# A minibinder against an Agromyces methyltransferase domain

The target was a methyltransferase domain-containing protein from Agromyces, or possibly one domain of it: MGDTTTVPDFAGEFGRVAESFAELDEVLWNPISTAAVSRSHPQFDERVLDACCGDGASALPTAELVGVGGHVDAVDIAEPLIELARKRAGERMPQLHLHVADVTEWEPRGYDLVQCVLGIFFFPDVDADTRRLIERARPGGRVAITIWARGAWEPLPEVLAGAMPEGSEGLEELTQPTTELADTAGTLAHWLTELGLIEVRAEAVQRHLDLTPELAWLMVRGTGLRAVMSGLDNAEVAGVRERYLAAIEERGLQTVDVTTLIAVGRRPE

The starting binder had 74 residues and four helices: SKDPKVIRESFKELNKIAYKLAKEGEYVLSAVLYFFIMFVKNTGKPSSDGVGFLKRHFEKEAFDEIMSIARKMH

A model of the two together, with the target as the first chain:
Amino acid sequence: MGDTTTVPDFAGEFGRVAESFAELDEVLWNPISTAAVSRSHPQFDERVLDACCGDGASALPTAELVGVGGHVDAVDIAEPLIELARKRAGERMPQLHLHVADVTEWEPRGYDLVQCVLGIFFFPDVDADTRRLIERARPGGRVAITIWARGAWEPLPEVLAGAMPEGSEGLEELTQPTTELADTAGTLAHWLTELGLIEVRAEAVQRHLDLTPELAWLMVRGTGLRAVMSGLDNAEVAGVRERYLAAIEERGLQTVDVTTLIAVGRRPE
Amino acid sequence: SKDPKVIRESFKELNKIAYKLAKEGEYVLSAVLYFFIMFVKNTGKPSSDGVGFLKRHFEKEAFDEIMSIARKMH
């Protein structure tokens, strides 16, 4: 999904990417992370790796749950998000250790819980890198993975693309459907089992949001989708916004699907 | 190509390029490529608008490389 926060700022009109991303915390990131953490069940004194932690939507509540006797390593490649997470944590969470790093190269292991909320689909080799992430858990430890369900966000990225000031330039269209990644609870559980996890339980956490003009635009300017507007001046961005919102209304889009899949399994003893 | 293994390998190649761009600090280019990949995964084909995004942002050589990988999936 284009929800990564590694996208740099453009046109100061929309503010900094990290700040716009945080405007989605209440309506989007926090509820998703609450659902994920409620299934991963961090316990007092546990050691946790929170991979692709963003601005801390899962890492902060995880740190609260493990307590000061526990240890949370929260890792994200995006320095601006880690800085936001540091501000949110303040000085009162000594158990929380925030790192600007590439988690696919993360060496420490022996964690009681390894969790990754909405991050694995950015890995260069999803199979190999997720297997390596699993290996960070201790034998018998838990691994919890959250991804978008099939259909999540649709058709907003397509509507946004059509709202850009310029269309394609006569390139030959590529046409065939693909079904490469796990996108149902069953296929996610099967895939994680193939990667070596046991006792995998997966579920869809269904959620639809009212697609107001304000939310529709916030899902663009507060996520990686804003990158498609890089290089546009303020008038061009206003035009994209106008056409995007008009297309949403014309198509009768009244809700947006933000359903996630959450799977938890154990690394074999 | 409709071979599931070729499709899977092609997505891995594209993800590697996008991830490398992010590690190098080329966040705009990385996000644009992830956006294109998302379109292909969600709709089963690249849209003309997604190809236009690539062409607008990538230099010709990089654009041609990305498109050569994407075409392997068809």

Binder helix 1 faced a largely polar stretch of the target, including Asp102, Glu105 and Phe121 through Asp127. Helices 2 and 3 covered a more hydrophobic surface formed by the target's Pro157, Ala161, Met164, Leu225 and Val228. The loop between those helices, like the binder's C-terminus, lay beside a target loop around Leu174.

All structures and outcomes here were computed, and none has been checked by experiment.

## Helical faces and their edges

Isoleucine in place of Phe11, in helix 1, left the modelled interaction about as strong as that of the starting binder, the initial baseline. The ring had only grazed target Glu180, and isoleucine found no lasting partner, although the pose shifted. There was apparently little to lose.

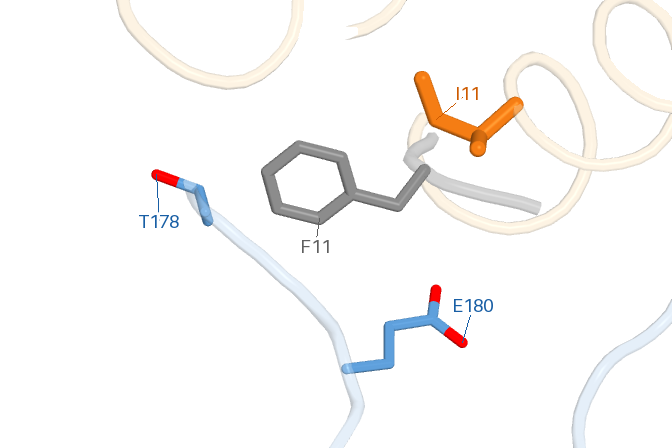
Isoleucine (orange) in place of Phe11 (gray), with target Thr178 and Glu180 (blue). Here and below, any dashes link polar atoms that lie close in one sampled model; the text goes by what most predictions agree on, which may be fewer bonds.

Threonine in place of Asn42, in helix 2, made no appreciable difference to predicted binding. Asparagine had rested against target Glu154, which the shorter threonine scarcely reached, suggesting that this contact contributed little.

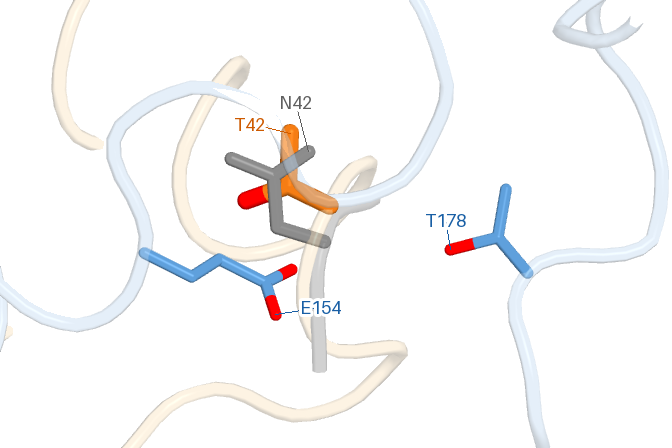
Threonine in place of Asn42, with target Glu154 and Thr178.

With leucine in place of Phe53, in helix 3, the modelled interaction held level. Leucine covered target Ala161, Met164 and Val228 as the ring had, so aromaticity seemed unnecessary. New contacts elsewhere, including binder Val32 against target Val228, brought no net benefit.

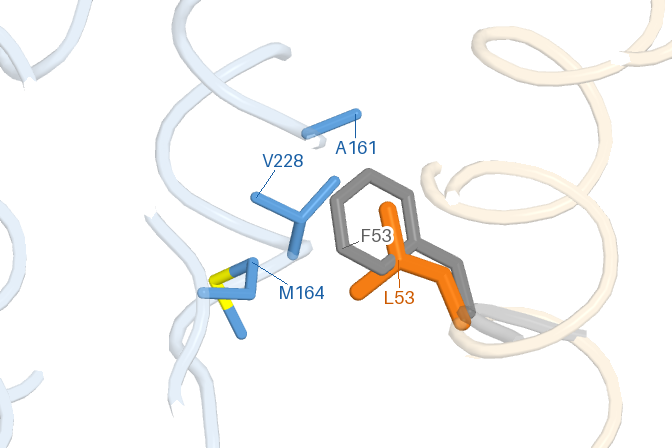
Leucine in place of Phe53, with target Ala161, Met164 and Val228.

Leucine in place of the C-terminal His74 matched the baseline in predicted strength. Histidine had leaned on target Leu174 and Gln176, whereas leucine made no persistent contact. That packing appeared dispensable.

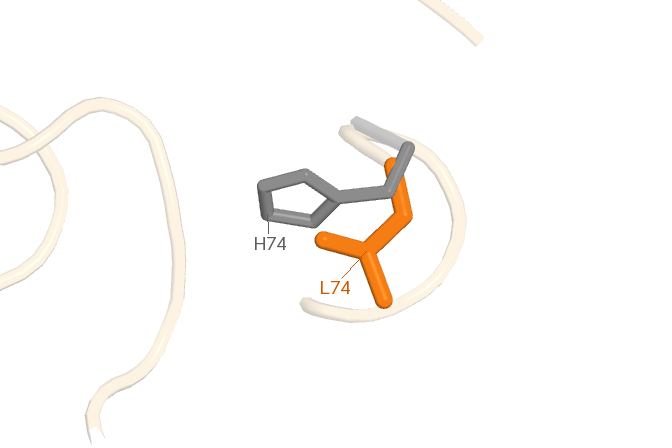
Leucine in place of His74, with the old binder laid onto the new pose.

Tyrosine in place of Ile7, in helix 1, left computed binding much the same. Packing against target Thr178 gave way to a glancing contact with Glu180. In the shifted pose, binder Lys41 hydrogen-bonded to the target's Thr178 backbone and binder Asn42 to target Thr175, perhaps compensating.

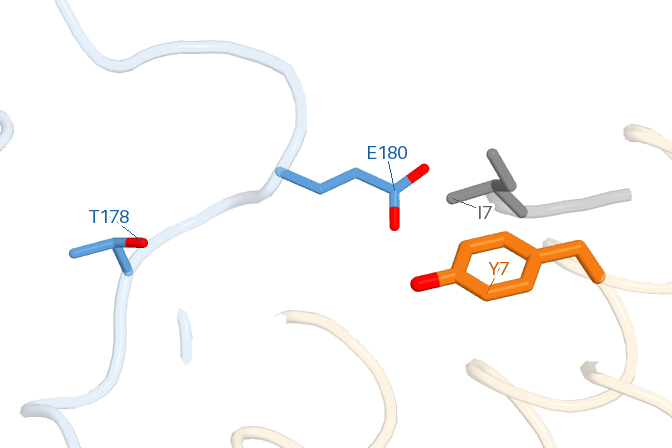
Tyrosine in place of Ile7, with target Thr178 and Glu180.

Histidine in place of Lys55, in helix 3, neither strengthened nor weakened the modelled interaction noticeably. The pose moved, but neither side chain engaged the target consistently.

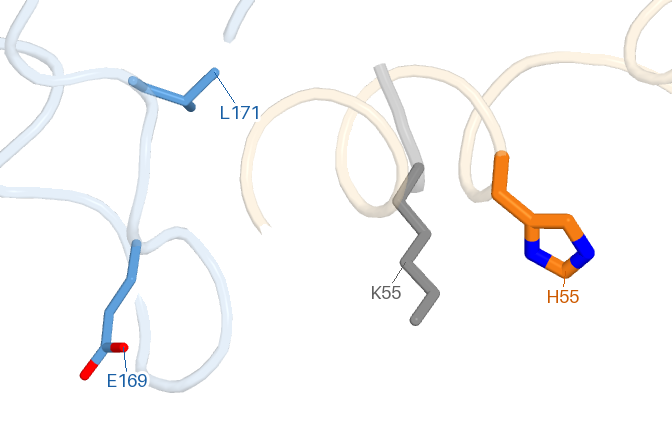
Histidine in place of Lys55, with target Glu169 and Leu171.

Glutamine in place of Tyr27, in helix 2, made the modelled interaction far weaker. The design could not be placed reliably on the target. Tyrosine had no stable target contact in the baseline, so its contacts did not explain the loss. The starting binder remained the baseline.

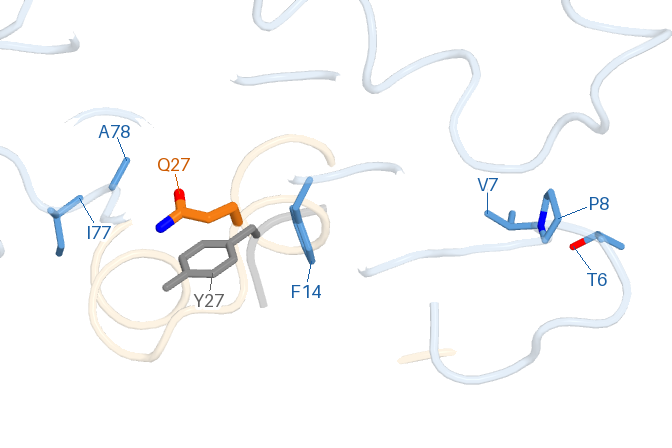
Glutamine in place of Tyr27, with target residues including Phe14, Ile77 and Ala78.

## The connecting loop and the acidic patch

Valine in place of Pro46, in the loop after helix 2, made the modelled interaction far stronger, and this design became the baseline. Proline had merely brushed target Leu174 and Thr175. Valine packed against Leu174 and formed a backbone-to-backbone hydrogen bond with target Glu172. Proline lacks an amide hydrogen and restricts the backbone, so replacing it plausibly let the loops pair. The pose also shifted, bringing binder Ala22 onto target Ile77 and binder Thr43 onto target Glu158.

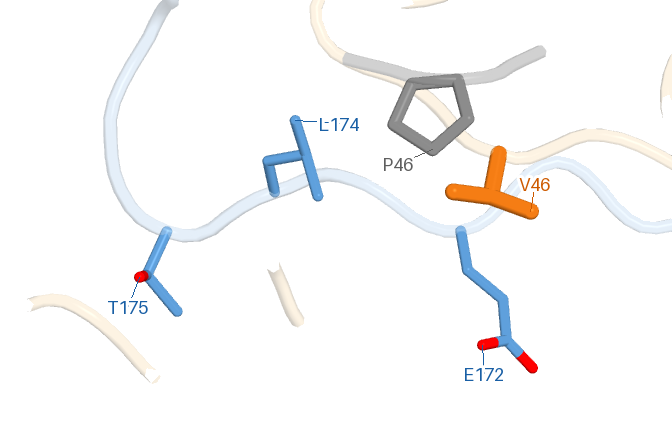
Valine in place of Pro46, with target Glu172, Leu174 and Thr175.

With glutamine in place of Tyr19, in helix 1, predicted binding weakened sharply, and tyrosine was retained. It had packed against target Ile77, Asp102, Thr104 and Pro124 while hydrogen-bonding to Asp102. The glutamine design yielded no dependable pose. An amide can form hydrogen bonds too, but probably could not replace the ring's reach and broad surface.

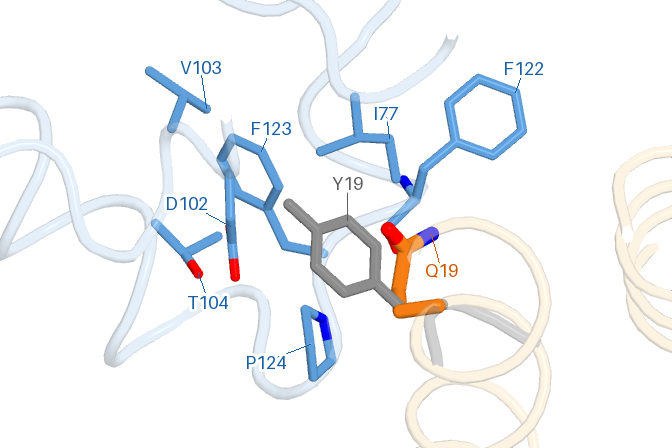
Glutamine in place of Tyr19, laid onto the earlier design's pose, with target residues including Ile77, Asp102, Thr104 and Pro124.

## The hydrophobic surface

Leucine in place of Phe39, in helix 2, strengthened the modelled interaction and joined Val46 in the baseline. Phenylalanine had lain against target Glu158 and Ala161; leucine settled on Pro157 and Glu158. The smaller side chain may have fitted this target helix more comfortably. Other contacts rearranged too: binder Gly44 moved its backbone hydrogen bond from target Leu174 to Thr175, and binder Ala22 left target Ile77.

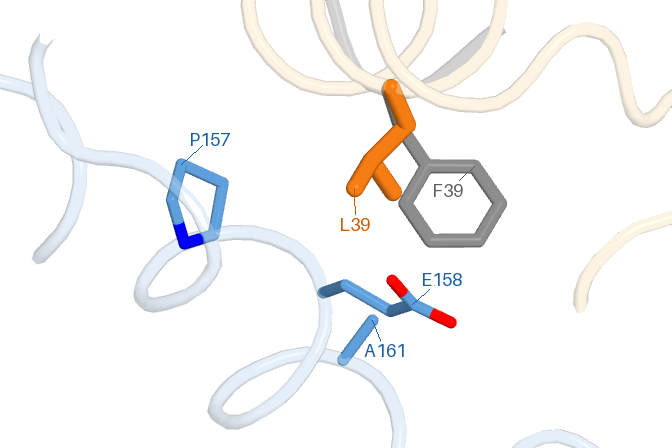
Leucine in place of Phe39, with target Pro157, Glu158 and Ala161.

Isoleucine in place of Phe53 gave a stronger modelled interaction and was also carried forward. In this baseline the ring had packed only against target Val228, whereas isoleucine reached Ala161 and Met164 as well. Nearby, binder His57 took over from Arg56 in hydrogen-bonding to the target's Val228 backbone, and Arg56 exchanged a salt bridge with target Glu166 for packing against Pro165. Isoleucine's branching may have suited the patch. However, leucine had reached the same residues without benefit on an earlier baseline, so shape and context could not be separated.

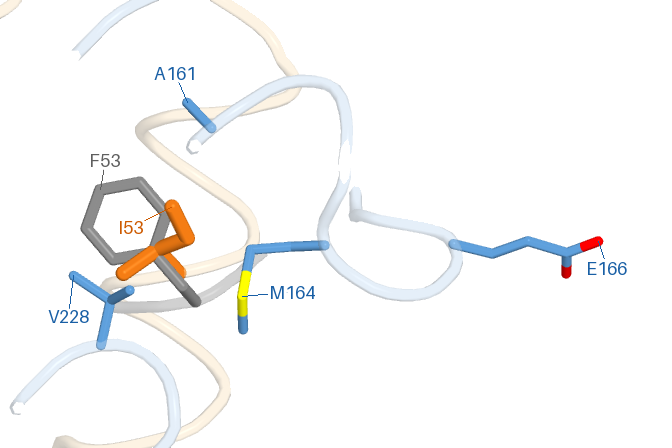
Isoleucine in place of Phe53, with target Ala161, Met164, Glu166 and Val228.

## The surrounding contacts

Lysine in place of Arg8, in helix 1, left predicted strength essentially unchanged. Either cation formed a salt bridge with target Asp127.

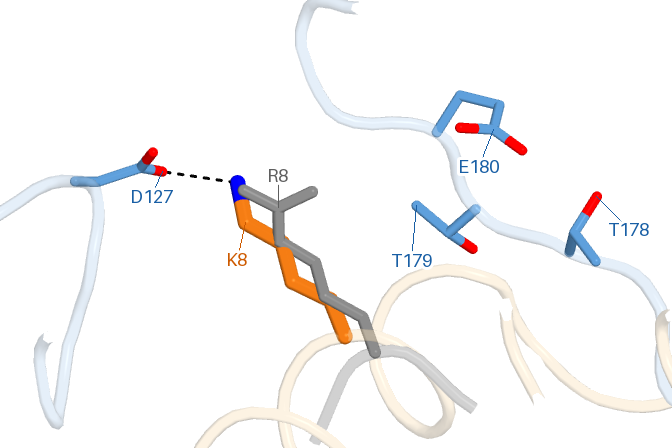
Lysine in place of Arg8, with target Asp127, Thr178, Thr179 and Glu180.

Glycine in place of Ala31, in helix 2, had little effect on the modelled interaction. Alanine had only skimmed target Gly224 and Ala227, and glycine still lightly touched Ala227. The methyl group seemed to add little.

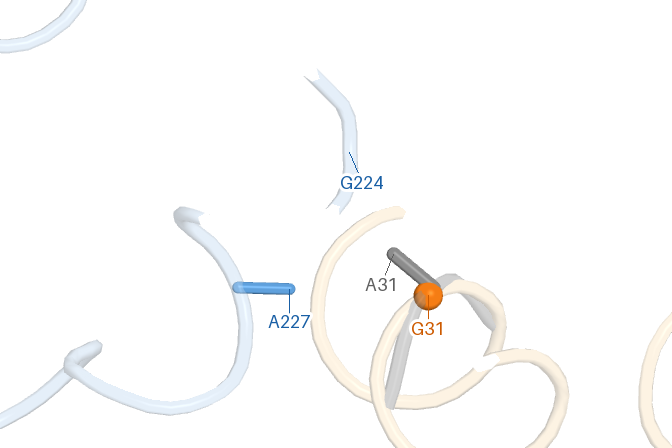
Glycine in place of Ala31, with target Gly224 and Ala227.

A design with alanine in place of the loop residue Lys45 stayed on a par with the baseline in computed binding. Packing against target Glu173 gave way to a faint contact with Leu174. Elsewhere, binder Met38 met target Met1, while binder Arg8 lost its salt bridge with target Asp127, which therefore appeared nonessential.

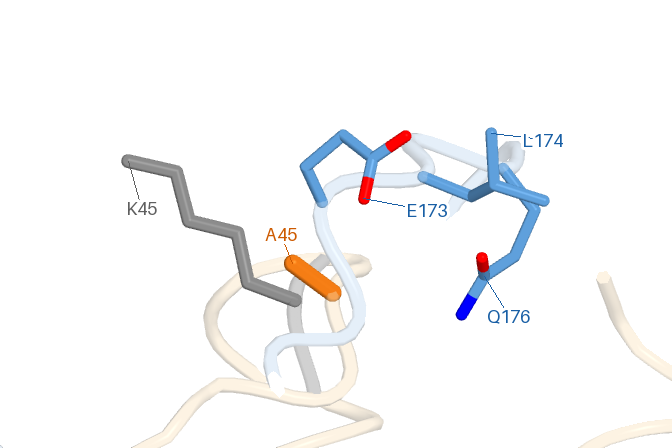
Alanine in place of Lys45, with target Glu173, Leu174 and Gln176.

With isoleucine in place of Asn42, the modelled interaction was about the same. Isoleucine kept the contact with target Glu154 and added Pro157, and binder Arg71 gained a salt bridge with target Glu172. The extra contacts brought no evident advantage.

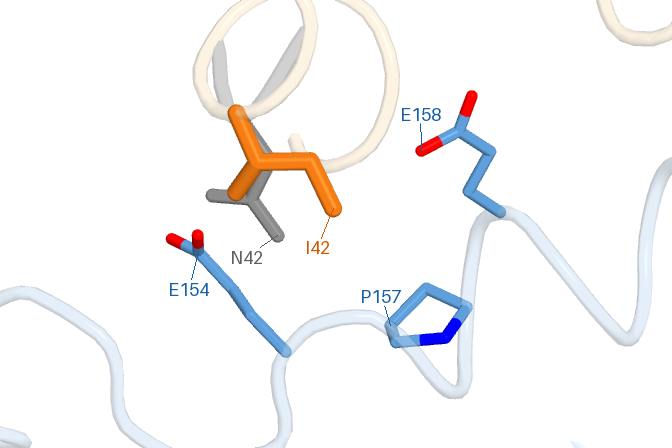
Isoleucine in place of Asn42, with target Glu154, Pro157 and Glu158.

Arginine in place of His74 produced no clear change in predicted binding. Both side chains rested on target Leu174, and binder Arg56 lost its packing against target Pro165 at no apparent cost.

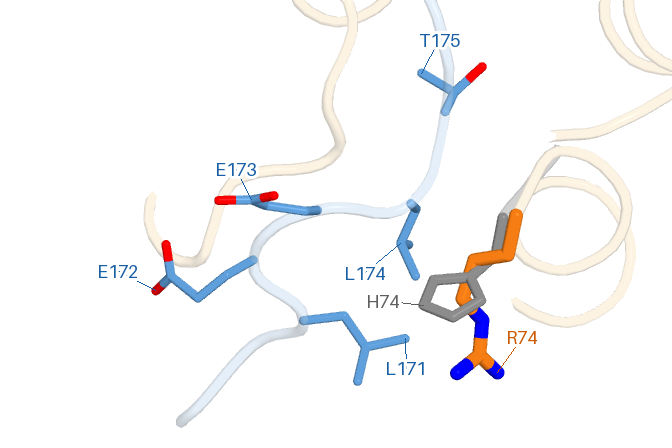
Arginine in place of His74, with target Leu171 through Thr175.

## The interface as a whole

The best design combined Leu39, Val46 and Ile53, and its confidently modelled interaction was far stronger than that of the starting binder.

Its sequence was: SKDPKVIRESFKELNKIAYKLAKEGEYVLSAVLYFFIMLVKNTGKVSSDGVGILKRHFEKEAFDEIMSIARKMH

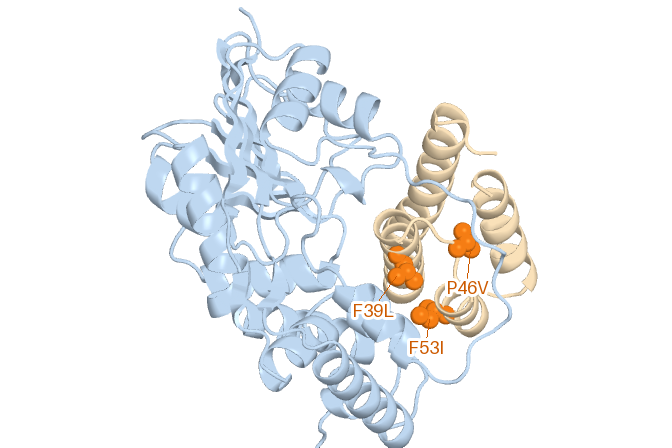
The final complex, with the target pale blue, the binder pale orange and the side chains that differ from the start as orange spheres.

The predictions favored tyrosine at binder positions 19 and 27, and glutamine was the substitution to avoid at both. Tyr19 combined broad packing with a hydrogen bond to target Asp102. In the final complex, Tyr27 lay against target Phe10, Phe14, Ala78 and Pro80 and hydrogen-bonded to the Glu79 backbone, a possible reason for its earlier sensitivity.

Binder Lys12 and Lys23 paired with target carboxylates, binder Asn15 and Tyr34 hydrogen-bonded to the target backbone, and binder Phe35 covered the hydrophobic surface, although none of these was varied. Binder positions 7, 8, 11, 31, 42, 45, 55 and 74 tolerated the substitutions tried without improving.

Beyond the tyrosines, the predictions favored valine over proline at position 46, where the backbone could pair with the target loop, and branched aliphatic side chains over phenylalanine on the hydrophobic surface: leucine at 39 and isoleucine at 53.